# Mutations in an antibody Fv directed at a VRR-NUC domain-containing protein

The starting design is an antibody Fv modelled against a VRR-NUC domain-containing protein from Thermodesulfobacteriota. Structures and effects on binding are all computed, with a model's score for the interface taking the place of measurement.

Target sequence: MKNQTPLESWEQEQFFRWVISNQIRIPELQLANGSMNGIRVSPSLRARLKGQGLRPGVPDIDLPVRRGECCGLRIEMKRKAGGTVSAEQKRFHELLRSQGYRVEVCRGWREAVAVVRDYLGV

Starting design: VH: QVQLQESGPGLVKPSQTLSLTCTVSGYSITNGYNWNWIRQHPGKGLEWIGYIYYSGSTYYNPSLKSRVTISRDTSKNQFSLKLSSVTAADTAVYYCARNQYGLGYWGQGTLVTVSS VL: DVVMTQSPLSLPVTLGQPASISCRSSQSLESPDDVALIEWFQQRPGQSPRLLIYGVSKRASGVPDRFSGSGSGTDFTLKISRVEAEDVGVYYCYQRTLDTSTFGQGTKLEIK

Computed backbone of the complex, before any changes:
Amino acid sequence: MKNQTPLESWEQEQFFRWVISNQIRIPELQLANGSMNGIRVSPSLRARLKGQGLRPGVPDIDLPVRRGECCGLRIEMKRKAGGTVSAEQKRFHELLRSQGYRVEVCRGWREAVAVVRDYLGV
Amino acid sequence: QVQLQESGPGLVKPSQTLSLTCTVSGYSITNGYNWNWIRQHPGKGLEWIGYIYYSGSTYYNPSLKSRVTISRDTSKNQFSLKLSSVTAADTAVYYCARNQYGLGYWGQGTLVTVSS
Amino acid sequence: DVVMTQSPLSLPVTLGQPASISCRSSQSLESPDDVALIEWFQQRPGQSPRLLIYGVSKRASGVPDRFSGSGSGTDFTLKISRVEAEDVGVYYCYQRTLDTSTFGQGTKLEIK
């Protein structure tokens, strides 16, 4: 089935639907937030956002919650099939890990949910 | 480093309440994770009883829910199981366990026998 | 309610040979609204259960690389690439949702 794989943006939307549905019972999910890197904007707006600190390679999902030896969890969302981790993303992931973050690449929202549940211990 | 240890009476009479405590060292039970009770009947497999989330919310096996209470004493860093109206069918080894990246931390288990 | 069914229930294996244990759920663990997590445990005689695999396929800390997990949907598998004498015991699969959890009935692994 050609072109049946959902977009990364759709996968991220499904992940945040799960977050919103569960954030009362799992209060840490209220801290989960998404990167603006994948949003299509005009070139002039993108230049302004970069001037305000938007940075290529930042993972799509941030869960700034401490667990064990980790000071937070970062997730790079990918489509279930296709999509690669760019050189910019790999460098950023290495820097984050050096600072005590858990960094995961997830293919699809269900994998991201599993990673969050494992990280939080839920 | 993190240790869980079950304690409580090894013998309980039918119709009474089984009461067990899990003492946790090396981690505060209010700082994260699910804190679980699991049992194993003689000659049978494992059965999940329920957990208390670090925030205080509780979740129970539906087959036991009417008889189970899990609670905690945060000042002693303990969480507890009460199982009411016990019968011989509740004879088992009872374990406490913590969940992070799976149920990776288990107590040693304590045998509770329900007998007259 | 999700039922986890293991096969086989008894698994005699020749030392050094591979072993495979199947776990099947009564319904798909990939729901529209949530994800169930799969774990595998080893219980050696007289000991507490030990976590081997979490997240379907991830080895827990200190678990030898001869253990591997795989599967999706309703079908999950634990494999031991080369069985050693220390692997004797009972193996359990386990699924958990946010609300409830279920163990399989166990598979007893013995050396022939």
């Amino acid at each position: 089935m050609k072109n049946q794989t959902p977009l990364e943006s759709w996968e991220q939307e499904q992940f945040f639907r799960w977050v919103i549905s569960n954030q009362i019972r799992i209060p840490e999910l209220q801290l989960a937030n998404g990167s603006m890197n994948g949003i299509r904007v005009s070139p002039s707006l993108r230049a302004r956002l970069k001037g305000q600190g938007l940075r290529p390679g930042v993972p799509d999902i941030d869960l700034p919650v401490r667990r064990g030896e980790c000071c937070g969890l970062r997730i790079e969302m990918k489509r279930k099939a296709g999509g690669t981790v760019s050189a910019e993303q790999k460098r950023f992931h290495e820097l984050l890990r050096s600072q005590g973050y858990r960094v995961e690449v997830c293919r699809g929202w269900r994998e991201a949910v599993a990673v969050v549940r494992d990280y939080l211990g839920v | 480093q993190v240790q869980l240890q079950e304690s409580g009476p090894g013998l309980v009479k039918p119709s009474q309440t089984l009461s067990l405590t899990c003492t946790v060292s090396g981690y505060s039970i209010t700082n994260g994770y699910n804190w679980n009770w699991i049992r194993q009947h003689p000659g049978k497999g494992l059965e999940w009883i329920g957990y208390i989330y670090y925030s205080g919310s509780t979740y129970y096996n539906p087959s036991l829910k009417s008889r189970v209470t899990i609670s905690r004493d945060t000042s002693k860093n303990q969480f507890s199981l009460k199982l009411s109206s016990v019968t011989a069918a509740d004879t088992a080894v009872y374990y406490c366990a913590r969940n992070q990246y799976g149920l990776g931390y288990w107590g040693q288990g304590t045998l509770v026998t329900v007998s007259s | 309610d999700v039922v986890m069914t293991q096969s086989p229930l008894s698994l005699p294996v020749t030392l050094g040979q591979p072993a495979s244990i199947s776990c099947r759920s009564s319904q798909s663990l990939e729901s529209p609204d949530d994800v169930a997590l799969i774990e595998w445990f080893q219980q050696r005689p007289g000991q507490s259960p030990r976590l081997l695999i979490y997240g379907v396929s991830k080895r827990a800390s200190g678990v030898p690389d001869r253990f591997s997990g795989s599967g999706s949907g309703t079908d999950f598998t634990l494999k031991i690439s080369r069985v050693e004498a220390e692997d004797v015991g009972v193996y359990y699969c386990y699924q958990r949702t946010l609300d409830t959890s279920t163990f399989g009935q166990g598979t007893k692994l013995e050396i022939k």

Residues are numbered sequentially along each chain, not by an antibody scheme. The light chain lies along the target helix bearing Arg110, Ala114, Arg117 and Asp118. Heavy-chain CDR-H1 and CDR-H3 surround the end of that helix and the target's tail, Gly121 and Val122, with CDR-H1 also reaching the loop at Arg67. CDR-H2 and CDR-L3 meet the target stretch from Arg25 to Glu28. Each variant is compared with the working design, the best found up to that point.

## Heavy-chain Asn34Ser and light-chain Leu37Met

Heavy-chain Asn34, in CDR-H1, hydrogen-bonds to the backbone of target Gly121 and touches Val122. Light-chain Leu37, in CDR-L1, rests against target Ala114 and Arg117. The pair gives a predicted gain and becomes the working design.

Serine keeps the Gly121 bonds without touching Val122, and methionine keeps leucine's partners. Heavy-chain Tyr33 gains a backbone bond to target Leu120, and heavy-chain Tyr53 a bond to target Arg67. A smaller residue beside the tail may let the loops settle, although either mutation could be responsible.

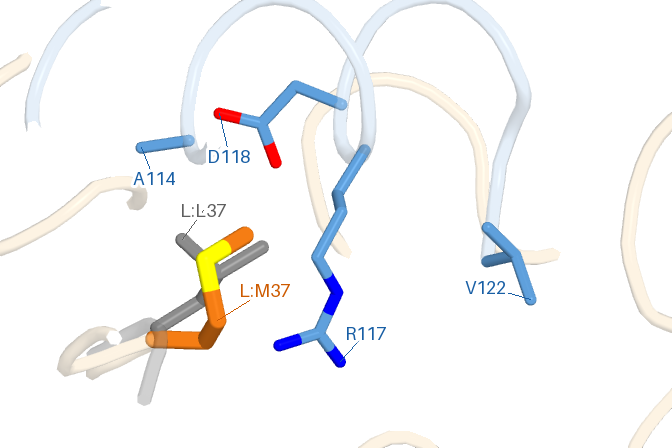
Light-chain Leu37Met near target Ala114 and Arg117, with the old side chain gray, the new one orange and target residues blue. Only one of the repeated predictions is pictured each time, with dashes for its possible hydrogen bonds; the description keeps to bonds found in a majority of the models.

## Heavy-chain Tyr33Ser and light-chain Met37Leu

Heavy-chain Tyr33 lies against target Arg67 and Leu120 and bonds to the Gly68 and Leu120 backbones, while light-chain Met37 covers target Ala114 and Arg117. This variant is inferior by the score.

Serine only grazes the target, although heavy-chain Gln100 gains a bond to the target Tyr119 backbone. Leucine makes the same contacts as methionine. Serine is probably too short for this site, but the light-chain reversion may contribute.

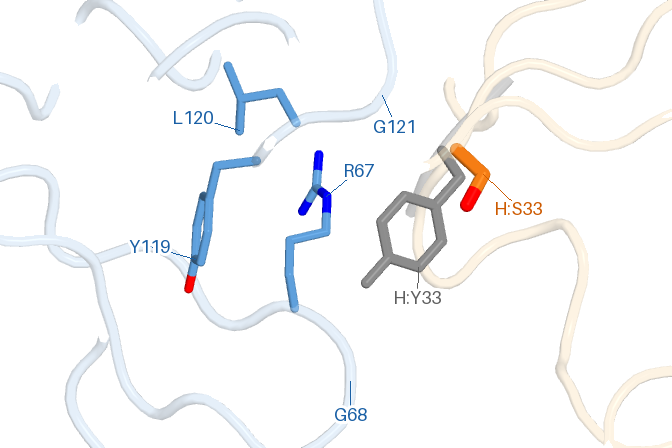
Heavy-chain Tyr33Ser near target Arg67, Leu120 and Gly121.

## Heavy-chain Tyr53Ser and Tyr101Met

In CDR-H2, heavy-chain Tyr53 hydrogen-bonds to target Glu28 and Arg67 and touches Val122. In CDR-H3, heavy-chain Tyr101 contacts target Arg102, Asp118 and Tyr119. Replacing both brings a large predicted loss.

The model cannot place this variant reliably, so its contacts are unknown. Removing two rings and their hydroxyls plausibly strips support from separate parts of the site.

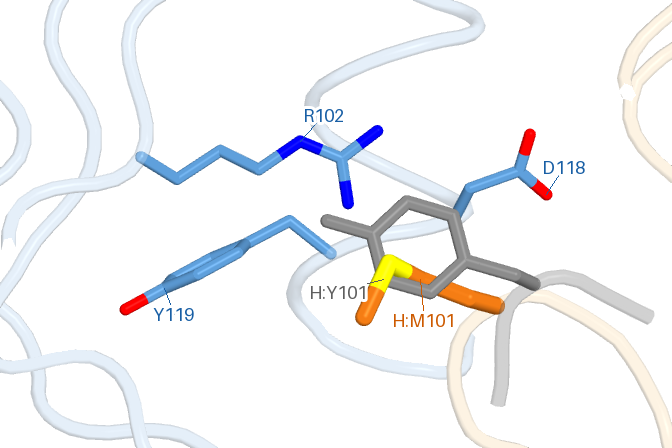
Heavy-chain Tyr101Met with target Arg102, Asp118 and Tyr119.

## Light-chain Leu98Trp

Light-chain Leu98, in CDR-L3, nestles among target Arg25, Ile26, Arg117 and Val122, and its backbone bonds to Arg25. With tryptophan, the design is inferior by the score.

The new ring touches only target Arg25, and the backbone bond disappears. The recess seems to accommodate a compact aliphatic group better than a broad, rigid indole.

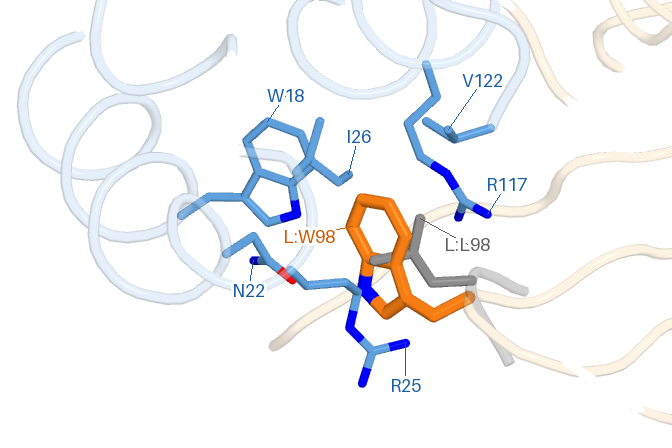
Light-chain Leu98Trp among target Arg25, Ile26, Arg117 and Val122.

## Heavy-chain Tyr33Met

Methionine replaces the heavy-chain tyrosine that contacts target Arg67, Gly68 and Leu120. The result is a predicted gain, and the mutation is carried forward.

Heavy-chain Met33 retains the contact with target Arg67 and the backbone bond to Leu120, but gives up the Gly68 bond. As in the serine variant, heavy-chain Gln100 bonds to target Tyr119. Methionine may be slim enough to allow that bond yet long enough, unlike serine, to lie along Arg67.

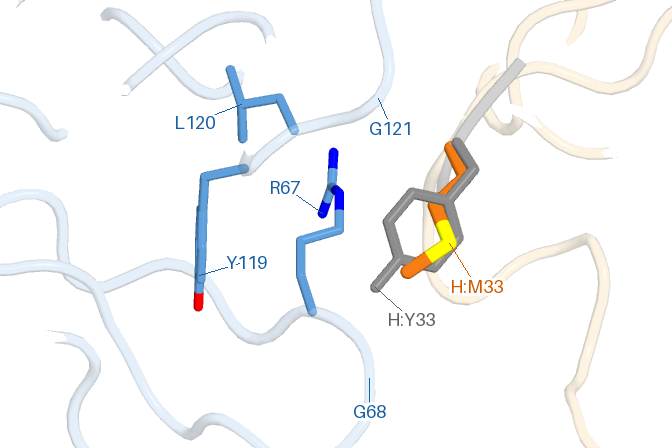
Heavy-chain Tyr33Met near target Arg67, Gly68 and Leu120.

## Heavy-chain Tyr53Trp

Here heavy-chain Tyr53, which bonds to target Glu28 and Arg67, is exchanged for a larger aromatic residue. The model predicts a loss.

Tryptophan lies against target Arg25, Ile26 and Val122 and makes neither hydrogen bond. Tyrosine's hydroxyl can both donate and accept, which probably suits a position between acidic and basic side chains better than extra nonpolar surface does.

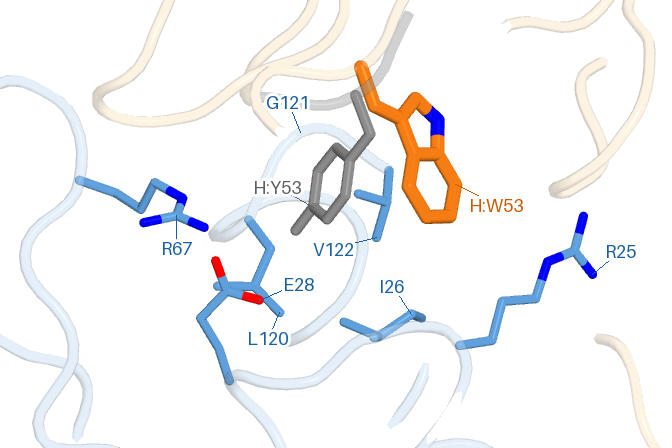
Heavy-chain Tyr53Trp with target Arg25, Ile26, Glu28, Arg67 and Val122.

## Heavy-chain Asn31Gly and Ser55Thr

Heavy-chain Asn31 only brushes target Arg66 and Arg67, and heavy-chain Ser55 has no persistent partner. The double mutant is superior by the score and becomes the working design.

Glycine remains peripheral, whereas threonine reaches target Pro27, and heavy-chain Met33 now touches target Gly121. Threonine's added methyl group suits a proline ring, and glycine may relax CDR-H1, but their contributions cannot be separated.

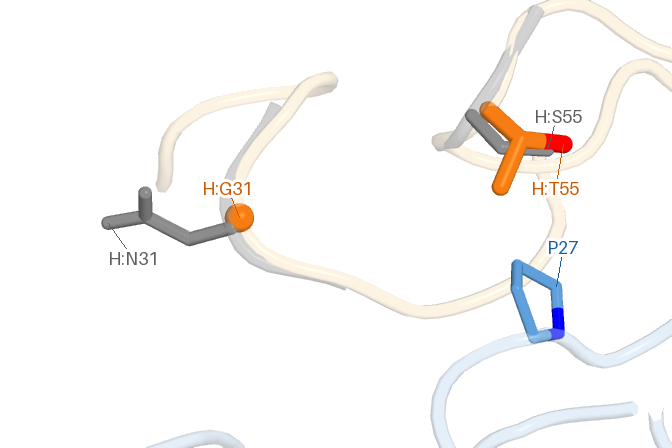
Heavy-chain Asn31Gly and Ser55Thr, with target Pro27 drawn.

## Heavy-chain Gln100Asp and light-chain Met37Leu

Heavy-chain Gln100 bonds to the target Tyr119 backbone and touches Gly121; light-chain Met37 sits against target Ala114 and Arg117. A large predicted loss follows their replacement.

Leucine preserves the helix contacts, but aspartate finds no lasting partner. Heavy-chain Met33 leaves target Arg67, and heavy-chain Tyr27 loses the hold on target Gly68 that it has in the working design. Aspartate is shorter than glutamine and cannot donate to a backbone carbonyl, which may account for part of the decline.

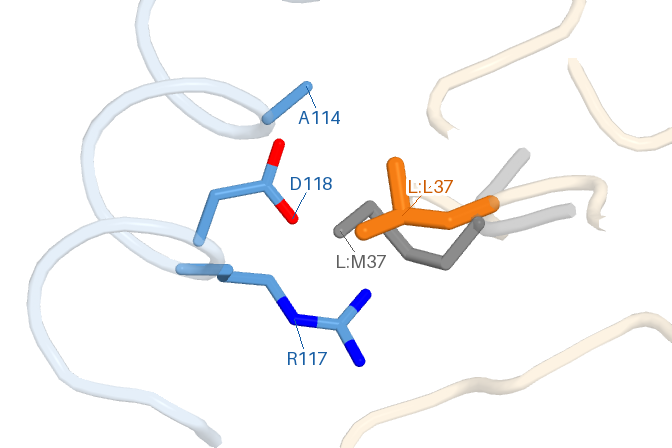
Light-chain Met37Leu beside target Ala114, Arg117 and Asp118.

## Heavy-chain Met33Trp and Tyr54Asp

Heavy-chain Met33 contacts target Arg67, Leu120 and Gly121, while heavy-chain Tyr54 leans on and hydrogen-bonds to target Glu28. By the score, the variant is inferior.

Tryptophan touches more of the target and bonds to its Tyr119 backbone, but heavy-chain Gln100 loses its own contacts there. Aspartate places a negative charge beside target Glu28. Repulsion, crowding of the glutamine, or both could outweigh the added surface.

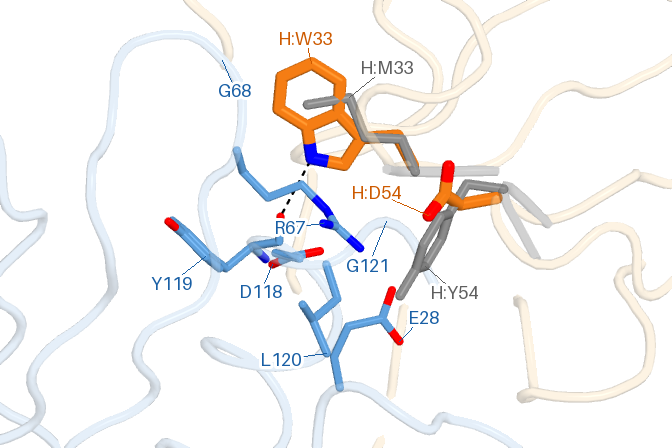
Heavy-chain Met33Trp and Tyr54Asp with target Glu28, Arg67, Tyr119 and Leu120.

## Heavy-chain Gly32Lys

Heavy-chain Gly32, in CDR-H1, makes only glancing contact with target Arg67. Lysine here produces a large predicted loss.

The new side chain lies against that arginine, while heavy-chain Tyr27 loses target Gly68 and heavy-chain Met33 loses its backbone bond to target Leu120. Light-chain Glu39 also comes near the like-charged target Asp118. The loop may need glycine's small size or backbone freedom, and a positive charge beside arginine is unlikely to help.

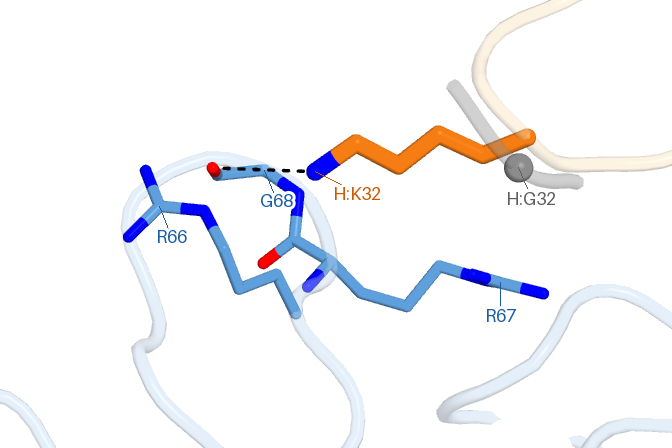
Heavy-chain Gly32Lys beside target Arg66, Arg67 and Gly68.

## Heavy-chain Gly32Tyr and light-chain Leu98Lys

Tyrosine replaces the same heavy-chain glycine near target Arg67, and lysine replaces the light-chain leucine lodged among target Arg25, Ile26, Arg117 and Val122. The combination is far inferior by the score.

No dependable binding geometry emerges. Bulk may again disturb CDR-H1, and lysine would bring positive charge between two target arginines, but both explanations remain conjecture.

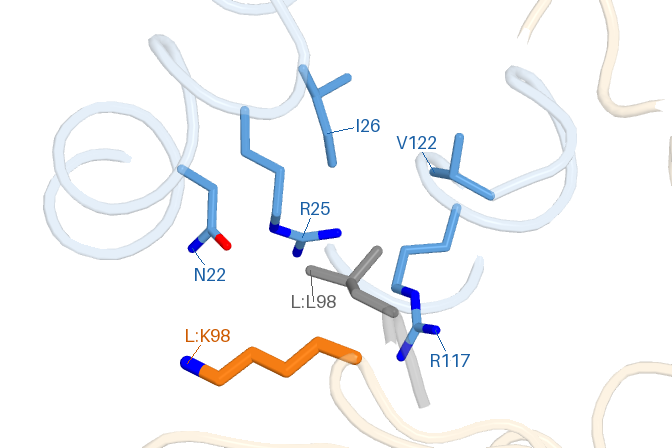
Light-chain Leu98Lys with target Arg25, Ile26, Arg117 and Val122.

## Light-chain Pro32Trp

Light-chain Pro32, in CDR-L1, skims target Trp109 and Arg110. Tryptophan leaves the score essentially unchanged, and the working design keeps proline.

Despite its size, the new residue engages these neighbours just as lightly, suggesting a position at the rim of the interface.

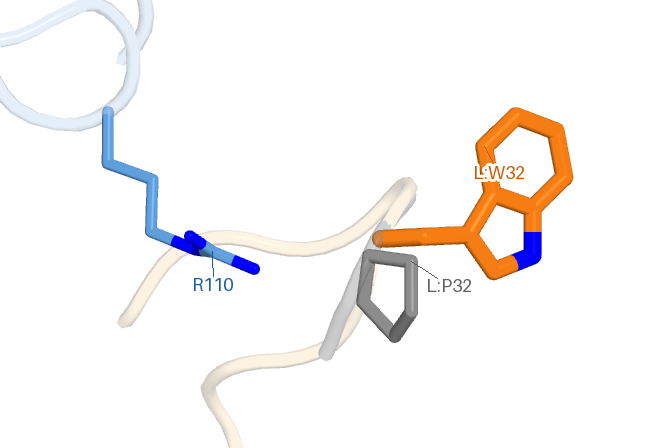
Light-chain Pro32Trp near target Arg110.

## Heavy-chain Tyr27Arg and Gln100Arg

Heavy-chain Tyr27 touches target Gly68 and bonds to its backbone, and heavy-chain Gln100 contacts target Tyr119 and Gly121. Two arginines in their place yield a predicted loss.

Heavy-chain Arg27 forms a salt bridge with target Glu69. Heavy-chain Arg100 keeps glutamine's partners and also bonds to the target Arg67 backbone. These contacts do not explain the result, although added positive charge near an arginine-bearing loop may be costly.

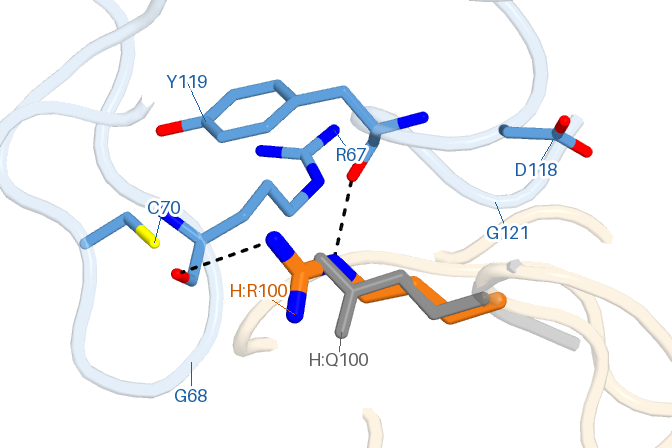
Heavy-chain Gln100Arg with target Arg67, Tyr119 and Gly121.

## Heavy-chain Met33Tyr and Tyr59Glu

Heavy-chain Met33 rests on target Arg67 and Gly121, and heavy-chain Tyr59, in CDR-H2, lies against and bonds to target Arg25. The variant proves inferior by the score.

Glutamate forms a salt bridge with target Arg25 but lacks the ring's contact. The restored tyrosine bonds to target Gly68, while heavy-chain Tyr27 loses that partner and heavy-chain Gln100 loses its bond to target Tyr119. This fits the earlier preference for methionine and leaves the glutamate's own effect unresolved.

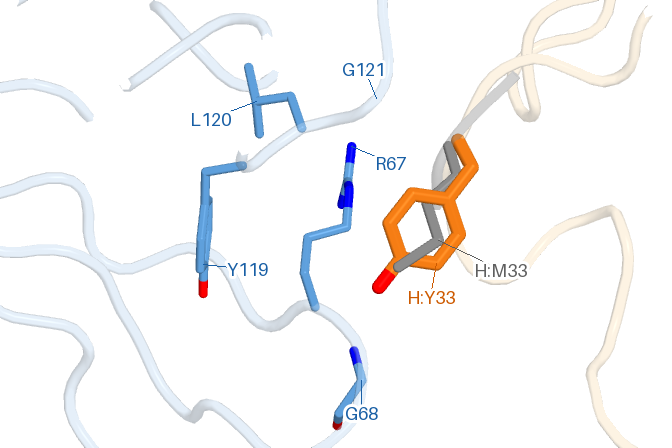
Heavy-chain Met33Tyr near target Arg67, Gly68 and Tyr119.

## Heavy-chain Ser34Asn and light-chain Met37Leu

Heavy-chain Ser34, bonded to target Gly121, and light-chain Met37, against target Ala114 and Arg117, both revert to their starting residues. The predicted loss is large.

Both positions keep the same partners, so the contacts offer no explanation. The result supports the serine and methionine as a pair, without showing which matters more.

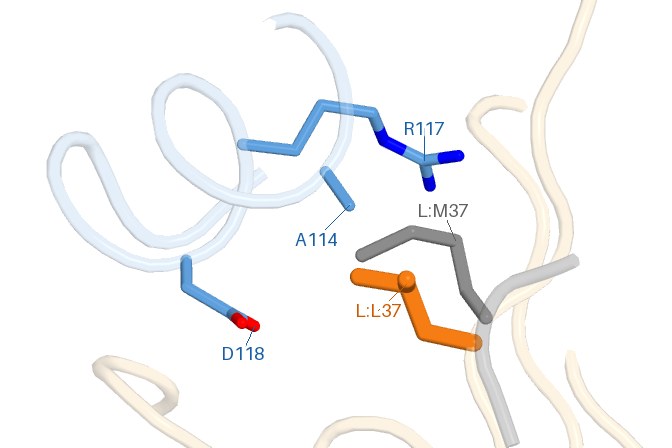
Light-chain Met37Leu against target Ala114, Arg117 and Asp118.

## Heavy-chain Thr55Ser and light-chain Asp99Glu

Heavy-chain Thr55 touches target Pro27, and light-chain Asp99, in CDR-L3, forms a salt bridge with target Arg25. Together these conservative mutations give a predicted loss.

Serine no longer reaches the proline. Glutamate keeps the salt bridge, but heavy-chain Tyr59 and light-chain Leu98 both lose their hydrogen bonds to target Arg25. The longer acid may displace the arginine, and the missing methyl group may also count.

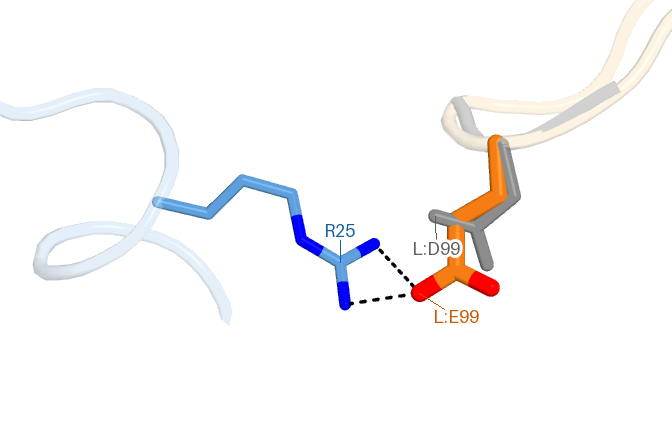
Light-chain Asp99Glu with target Arg25.

## Heavy-chain Asn99Asp

Heavy-chain Asn99, in CDR-H3, sits against target Gly121. Its acidic counterpart is inferior by the score.

Aspartate retains only a faint contact with that glycine. Since the two side chains have nearly the same shape, the likely cause is a charge poorly accommodated beside the target's tail.

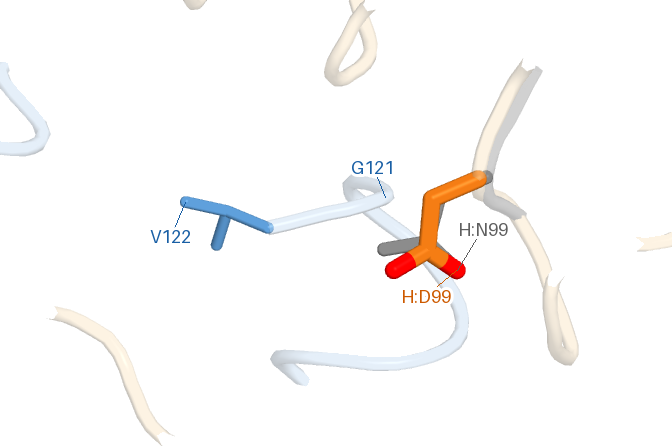
Heavy-chain Asn99Asp beside target Gly121 and Val122.

## The final design and what the target favors

The best design carries heavy-chain Asn31Gly, Tyr33Met, Asn34Ser and Ser55Thr with light-chain Leu37Met. It is far superior to the start by the score, and its interface is modelled with confidence.

Final design: VH: QVQLQESGPGLVKPSQTLSLTCTVSGYSITGGMSWNWIRQHPGKGLEWIGYIYYTGSTYYNPSLKSRVTISRDTSKNQFSLKLSSVTAADTAVYYCARNQYGLGYWGQGTLVTVSS VL: DVVMTQSPLSLPVTLGQPASISCRSSQSLESPDDVAMIEWFQQRPGQSPRLLIYGVSKRASGVPDRFSGSGSGTDFTLKISRVEAEDVGVYYCYQRTLDTSTFGQGTKLEIK

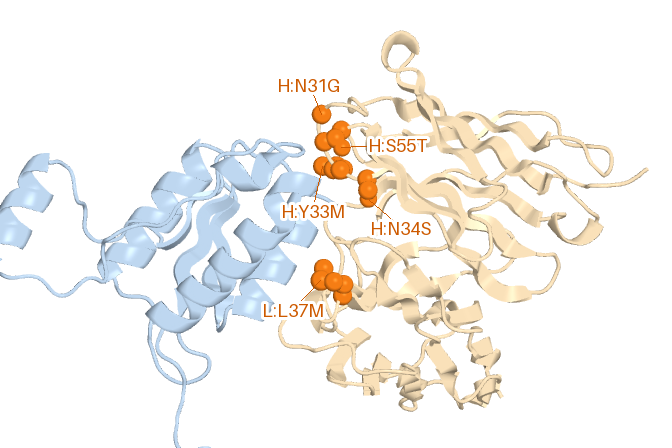
The whole final complex, with the target pale blue, the binder pale orange and side chains that differ from the start as orange spheres.

Around the target's Arg67 loop and its Tyr119 to Gly121 stretch, the predictions favor small or flexible, uncharged residues. Single mutations support heavy-chain Gly32, Met33 and Asn99. Heavy-chain Ser34 and Gln100, which bond to the target backbone, are supported only through paired changes, as is light-chain Met37 on the helix.

Near target Arg25 to Glu28, the predictions favor a hydrogen-bonding tyrosine at heavy-chain 53 and a compact hydrophobic leucine at light-chain 98. With less certainty, they favor tyrosines at heavy-chain 54, 59 and 101, threonine at heavy-chain 55, and the short acid of light-chain Asp99 against target Arg25.

The changes to avoid, on these predictions, are bulk at heavy-chain 32, tryptophan at heavy-chain 53 or light-chain 98, and acids beside target Glu28 or the tail. Extra contacts and new salt bridges do not by themselves bring a predicted gain, particularly when neighbouring hydrogen bonds are lost.